Student: The target is adenosylcobinamide kinase/adenosylcobinamide-phosphate guanylyltransferase from Bacillales: MHIFFGGAHNGKREYVKRLLGEKEAEWIEAGGLEKLPHPRRGTVVLAGMESYLSKNHSVEEEAVSDVMRFVDAADRDSLVLIITDIGRGIVPVDAHERWLRDTCGRLNQRLFKKAGRITRIWYGLAEEIR

The starting nanobody is: ELQLVESGGGLVQAGGSLTVSCAASGFVNSISAFGWSRQAPGKERELVAAILRSGRIRYADTVKGRFTISRDNAKNTLYLQMNSLKPEDTAMYYCAALVMYRELDAFHDDEYWGQGTQVTVSG

Backbone model:
């Protein structure tokens, strides 16, 4: 599993698209979905998990289990995750935003632990961390 | 805490050159990436150039071949040399730095910004 992470608007999706080129991949933009699909075999790219969780969950354990079921069903060697780092800055006043920040933080701990490779993207610059 | 202070902005005629600099102080050894962004009036902030700790560099297409980013590790200073300046390069230029840290098994970036230095290109 390969994770690409960084703040919003740092060009993560564009970087992954360029890296894959013409390679066949299932692109899943989770932010527009009410349910994660069963991943196809081969290369799968999952992005927008933060928006997906915000829309579809309010209980951390259910949110984490939902994403982990998808990850466990995917072809681990070809799975690509695009993760937006939202744990930065001032603690949000809104309770749902605080919940989302904390839930994404705990989910990311689980995902980063499982990742074979981790790449940080900043303004389109890639740095391999693992 | 990391602090960033830009200097060297000013008024320059089209076709001219200018160098802006950014002095970093505080947790300077923790900086994983440095960069320049700019914001023109009524526009969103955009990348100009970035440099990783490894020395890898990226330029925005609009400045590639005209601008050069560099860093002096001894002085903890980031530079942007701007050549062949155009009126559309007029903007507030901001220094940015990333400090990456780990919390358990997760990675996070803290992003730091300077106050900016104005570059105005006339003509």

All structures and binding outcomes here are computational predictions, and none has been measured.

Does the L52Q, A106I variant, numbered sequentially along the chain, show enhanced affinity over its parent?

Tutor: No, predicted affinity is diminished, so the parent, the best design so far, stays. Its CDR2 residue L52 rests on target L125, and its CDR3 residue A106 on target Q109 and F112. Added polarity at 52 or bulk at 106 could be responsible, but the variant has no reliable pose.

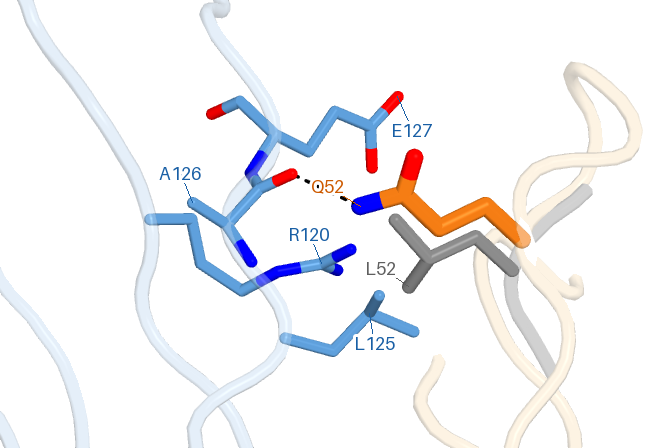
L52Q near target L125 and E127, with the old side chain gray, the new one orange and target residues blue. These views use one predicted model apiece and draw its polar contacts as dashes; only those that persist from model to model count as bonds in the text.

Student: What is the expected effect of L104V with D109T?

Tutor: They are expected to diminish binding. In CDR3, V104 loses the leucine's contact with target Q109. Binder T109 hydrogen-bonds to target D85 but gives up the aspartate's salt bridge and packing with target R120. Binder A106 and H108 also lose contacts, suggesting a loosened loop.

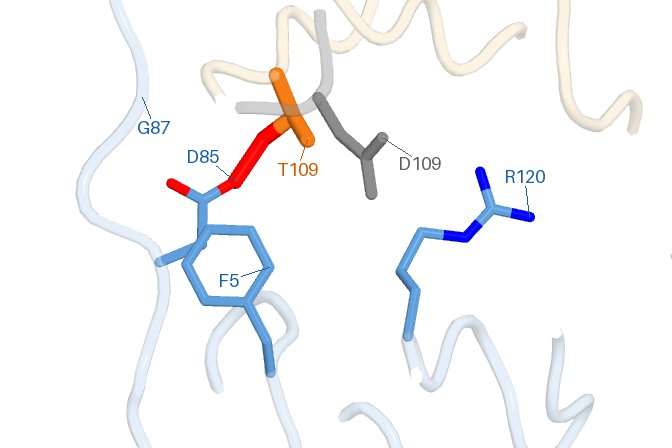
D109T near target F5, D85 and R120.

Student: Would R58N with L98Y make the binder better?

Tutor: Probably not; it looks far worse. In the parent, R58 hydrogen-bonds to the backbone of target Y123 and lies along G124 and L125, while binder L98 sits against target R120 and W122. Asparagine may be too short or tyrosine too large, though the variant's placement is uncertain.

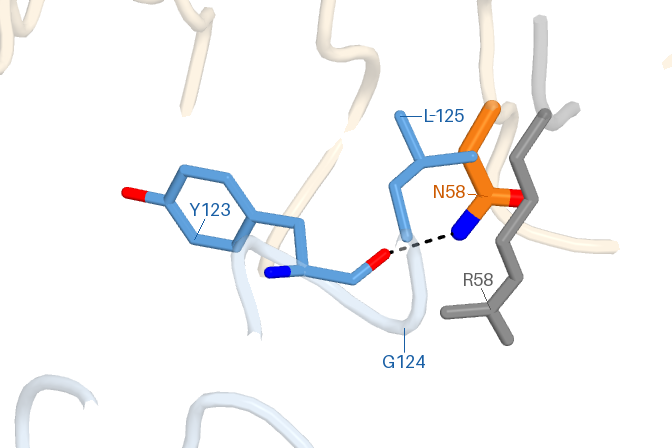
R58N near target Y123, G124 and L125.

Student: Are L98F and H108D likely to make the binder stickier?

Tutor: No, it is predicted to be far less sticky. Binder H108 hydrogen-bonds to target D85, so an aspartate could bring like charges together, and a ring at 98 might crowd target W122. With no dependable pose, both ideas are inferred from the parent.

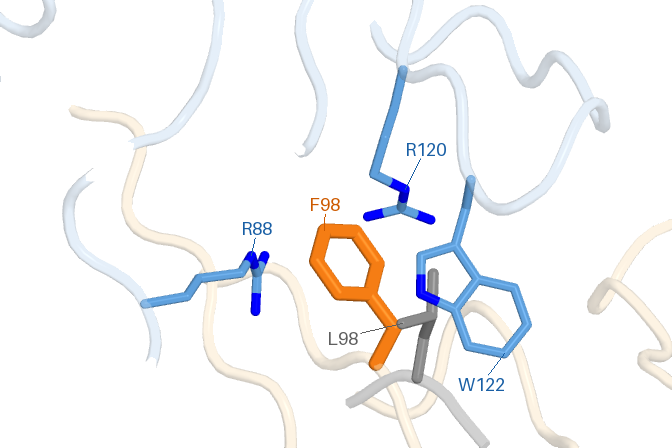
L98F near target R88, R120 and W122.

Student: If L52M and F107M went in, would the complex be more or less stable?

Tutor: Less stable, by prediction. The parent's F107 occupies a hydrophobic patch formed by target F5, F112, I118 and I129. Flexible methionine may fill it less well, but the variant cannot be placed confidently, and L52M beside target L125 may contribute.

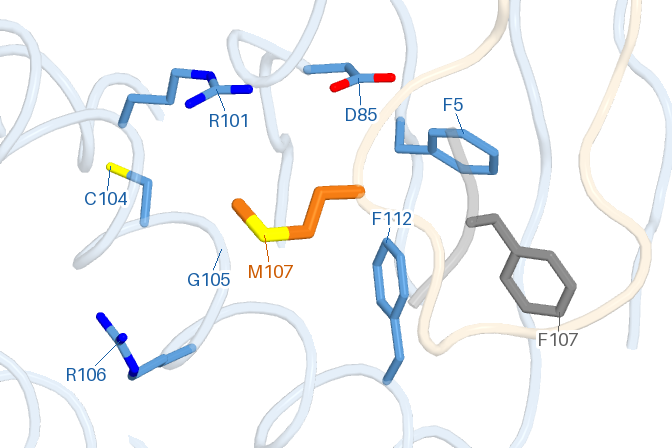
F107M, with the variant laid onto the parent's pose, near target F5, D85 and F112.

Student: In what direction, if any, would L52Y with H108L move binding?

Tutor: Sharply downward, the prediction says. Leucine cannot make the hydrogen bond from binder H108 to target D85, and tyrosine adds bulk beside target L125. No clear pose emerges to show which matters.

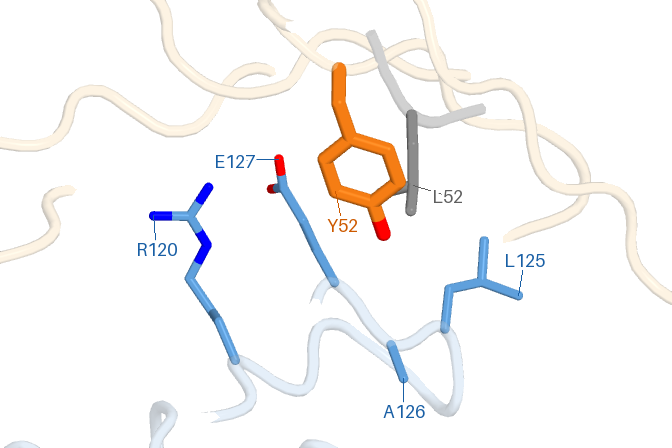
L52Y near target L125, A126 and E127.

Student: Does the R102E, D105G variant show enhanced affinity over the parent?

Tutor: Yes, predicted affinity is enhanced, and this becomes the parent. The contacts do not explain it: binder position 102 has no steady partner before or after, and 105 goes from grazing target Q109, F112 and K113 to grazing only F112. Glycine may let CDR3 bend more comfortably, but neither mutation can take the credit alone.

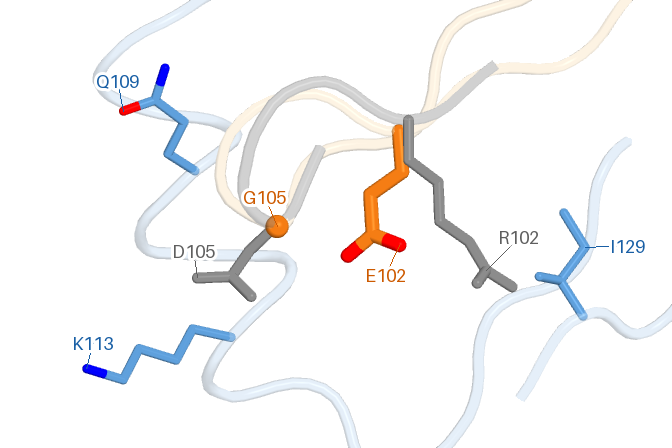
D105G and R102E with target Q109, K113 and I129.

Student: What should I expect from F34W with G105P?

Tutor: Expect greatly diminished binding. Binder position 34 in CDR1 only brushes target W122 either way. Proline gains packing on target Q109 and K113, but binder L104 leaves Q109 and binder A106 leaves target N108. Proline may distort the loop, or tryptophan may strain the nanobody's core.

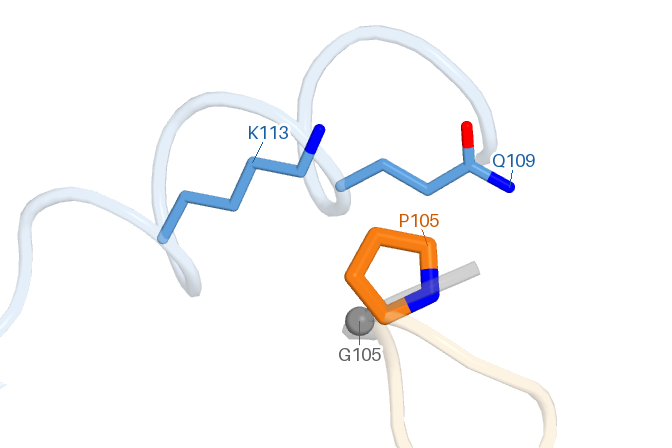
G105P near target Q109 and K113.

Student: Would R58I with E103H improve the binder?

Tutor: Probably not; it looks much worse, with no trustworthy pose. Isoleucine cannot reproduce the arginine's hydrogen bond to target Y123, and its branched shape may sit poorly on target L125. Binder E103 only skims target Q109, though its mutation could still affect the loop.

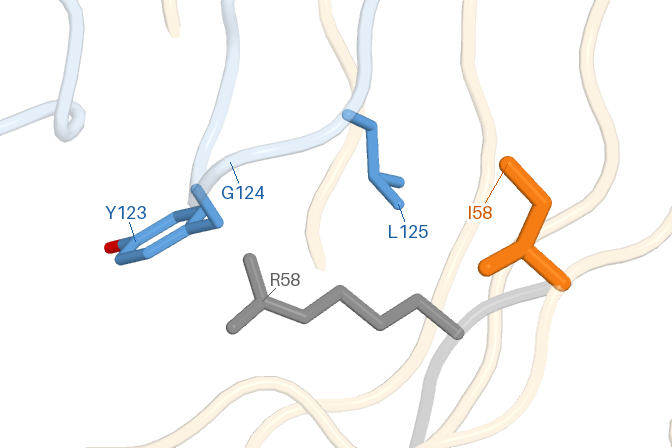
R58I near target Y123, G124 and L125.

Student: Is L98I with D110G likely to make it stickier?

Tutor: No, the prediction is less sticky. Binder I98 keeps the contact with target W122 but loses R120, so leucine's shape may matter as well as its hydrophobicity. Binder position 110 stays at the fringe of target R88, where glycine might add unhelpful flexibility.

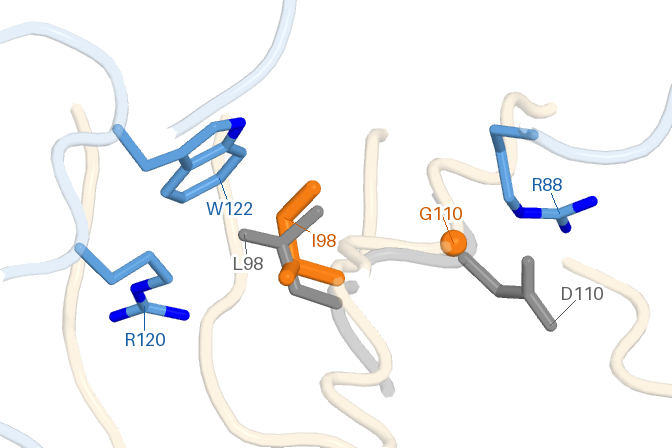
L98I and D110G with target R88, R120 and W122.

Student: With E103L and F107H, would the complex be more or less stable?

Tutor: Far less stable, as modelled. Binder H107 still meets target F5, F112 and I129 but no longer reaches I118, and a smaller, polar ring plausibly suits this greasy patch poorly. Binder L103 also loses the glutamate's faint contact with target Q109.

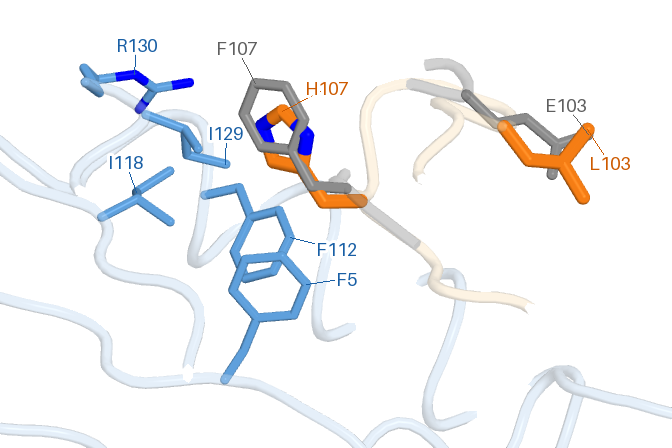
F107H and E103L with target F5, F112, I118 and I129.

Student: Which way, if any, would E103I with D109T move binding?

Tutor: Upward, by prediction, and both are carried forward. Binder I103 packs against target R88. Binder T109 loses the salt bridge to target R120 but keeps its packing there and its backbone bond to target D85. It adds a side-chain hydrogen bond to D85, while binder H108 loses its own.

Replacing an acid beside D85 with a hydroxyl makes chemical sense. Yet D109T also appears in a worse variant, alongside L104V, so any benefit may depend on the surrounding loop.

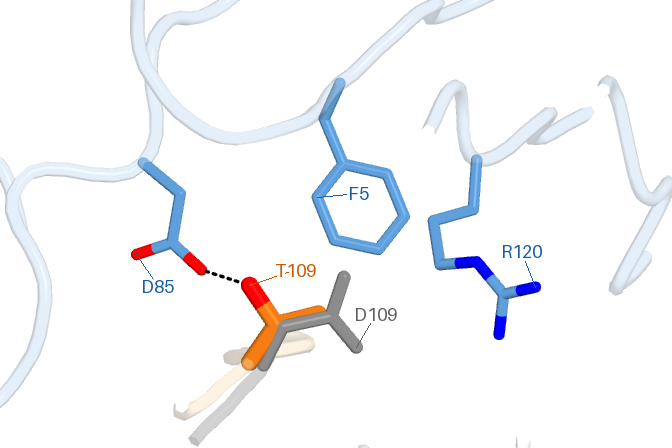
D109T near target F5, D85 and R120.

Student: Does the R58Y, L104G variant show enhanced affinity over that parent?

Tutor: Yes, computed affinity is enhanced, making this the new parent. Binder Y58 lies on target L125 without the arginine's bond to Y123, so that bond appears dispensable. Binder L47 now also meets L125, and binder S54 gains hydrogen bonds to target E127.

Meanwhile, binder G104 only grazes target Q109, binder I103 leaves target R88, and binder L52 and R56 leave L125. A resettled CDR2 may outweigh these losses, but the mutations' effects cannot be separated.

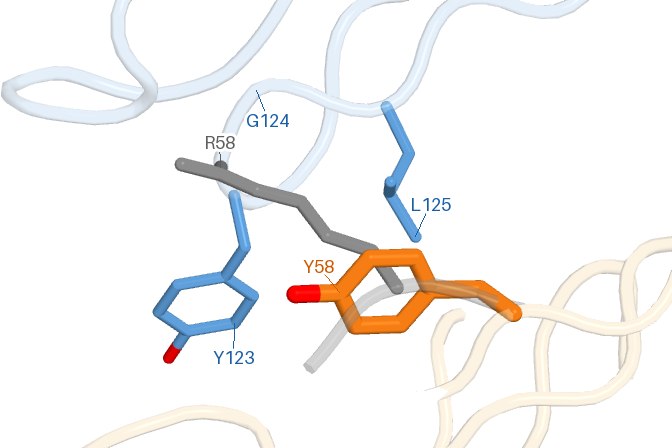
R58Y near target Y123, G124 and L125.

Student: What is the expected effect of L98A with F107Y?

Tutor: Essentially no effect is expected, so the parent stays. Binder Y107 keeps the phenylalanine's hydrophobic partners, while binder A98 holds target W122 but loses R120. Binder T109 gains packing on target F5 and G6, and binder E111 bonds to target N10, but hydrogen bonds to target D85, A126 and E127 are lost. These changes may cancel.

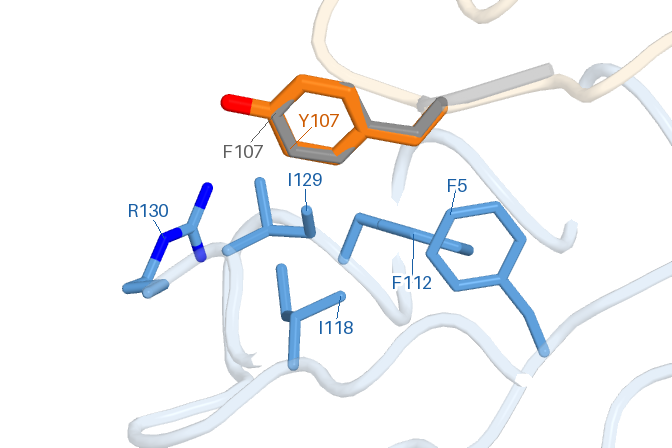
F107Y near target F5, F112, I118 and I129.

Student: Would I103V with A106Y make a better binder?

Tutor: Probably not; it looks far worse. Binder position 103 remains marginal to target Q109. The tyrosine keeps alanine's contacts with target N108, Q109 and F112 and adds the target's G105, so lost contacts are no explanation. A large ring may simply crowd that helix.

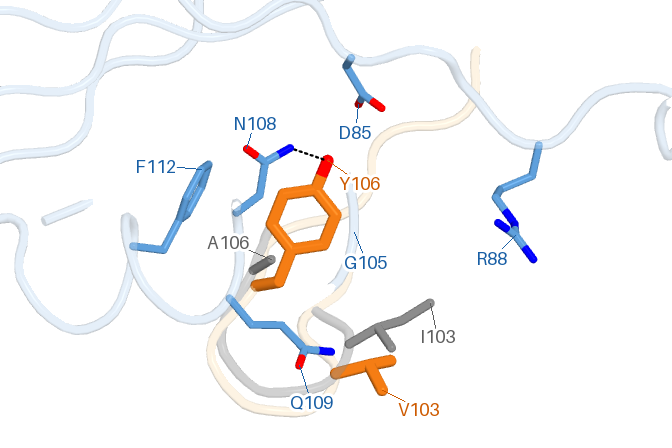
A106Y and I103V with target G105, N108, Q109 and F112.

Student: Are L98Y and G105A likely to make the binder stickier?

Tutor: No, it is predicted to be much less sticky. Binder Y98 retains target W122 but loses R120. Although binder A105 gains packing on target F112 and K113, contacts around CDR2 shift, and binder S54 loses its bonds to target E127. Every variant with an aromatic at 98 fares far worse, which suggests limited room, though each carries another mutation.

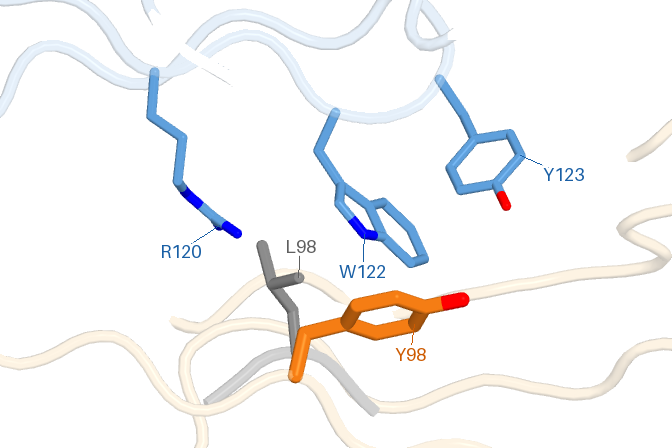
L98Y near target R120, W122 and Y123.

Student: If S54N and F107L went in, would the complex be more or less stable?

Tutor: Less stable, as computed. Binder N54 merely brushes target E127, where serine makes hydrogen bonds, and binder L107 stays hydrophobic but falls short of target I118. Binder A106 also leaves target F112, and binder T109 loses its side-chain bond to target D85. Either mutation could be costly.

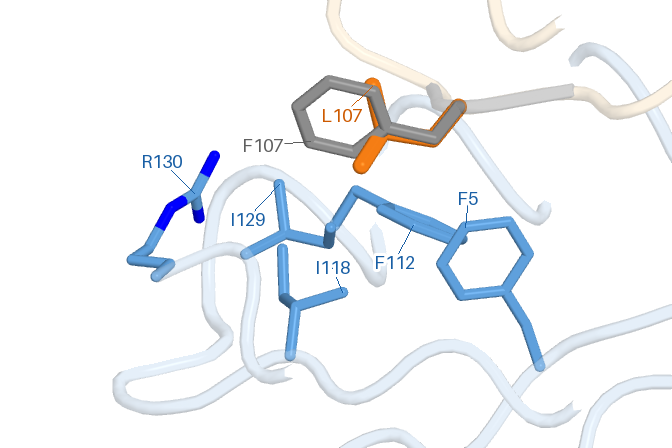
F107L near target F5, F112, I118 and I129.

Student: In what direction, if any, would R53W with T109Y move binding?

Tutor: Steeply downward, in the prediction. Binder W53 preserves the backbone bond to target E127. Binder Y109 reaches target F5, G6, G7 and N10 but gives up threonine's side-chain bond to D85, and binder E111 loses its bond to target Y123. The added contacts may come with strain, or tryptophan may be poorly accommodated.

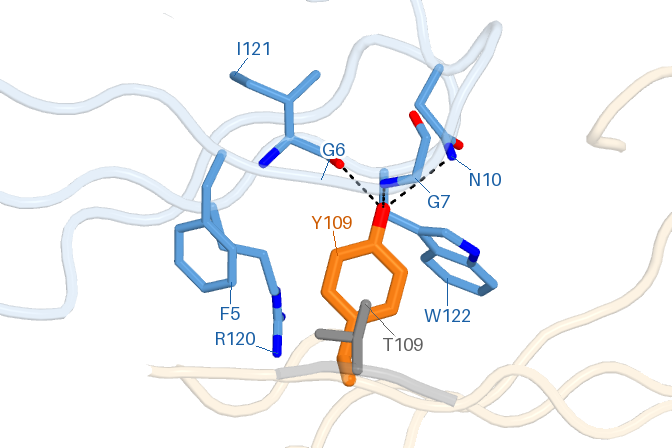
T109Y near target F5, G6, G7, N10 and R120.

Student: Which design is best overall?

Tutor: The one carrying R58Y, R102E, E103I, L104G, D105G and D109T. It is predicted to bind far better than the start, with a confidently modelled interface: ELQLVESGGGLVQAGGSLTVSCAASGFVNSISAFGWSRQAPGKERELVAAILRSGRIYYADTVKGRFTISRDNAKNTLYLQMNSLKPEDTAMYYCAALVMYEIGGAFHTDEYWGQGTQVTVSG

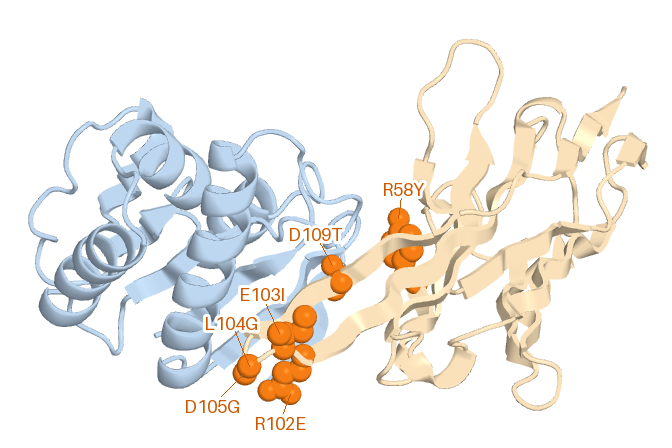
The final complex, with the target pale blue, the binder pale orange and side chains that differ from the start as orange spheres.

Student: What does this target want from a binder?

Tutor: The predictions favor a hydrophobic aromatic at binder 107 that spans target F5, F112, I118 and I129. Phenylalanine serves, and tyrosine may be tolerated. They favor leucine at binder 98 against target R120 and W122, and small residues at binder 104 to 106 beside the target helix. Binder H108 and T109 both hydrogen-bond to target D85 in the final model.

In CDR2, they favor tyrosine at 58 on target L125 and serine at 54 bonding to target E127. Unmutated binder residues complete the interface: S32 meets target R120, A33 and A96 meet target W122, and E111 and W113 meet target Y123.

Since all mutations come in pairs, the cautions are inferences. In the binder, the predictions disfavor aromatics at 98, bulk at 106 or 109, proline at 105, asparagine or isoleucine at 58, aspartate or leucine at 108, and histidine, leucine or methionine at 107. A side chain that fits while preserving its neighbors' contacts appears more useful than one that simply touches more of the target.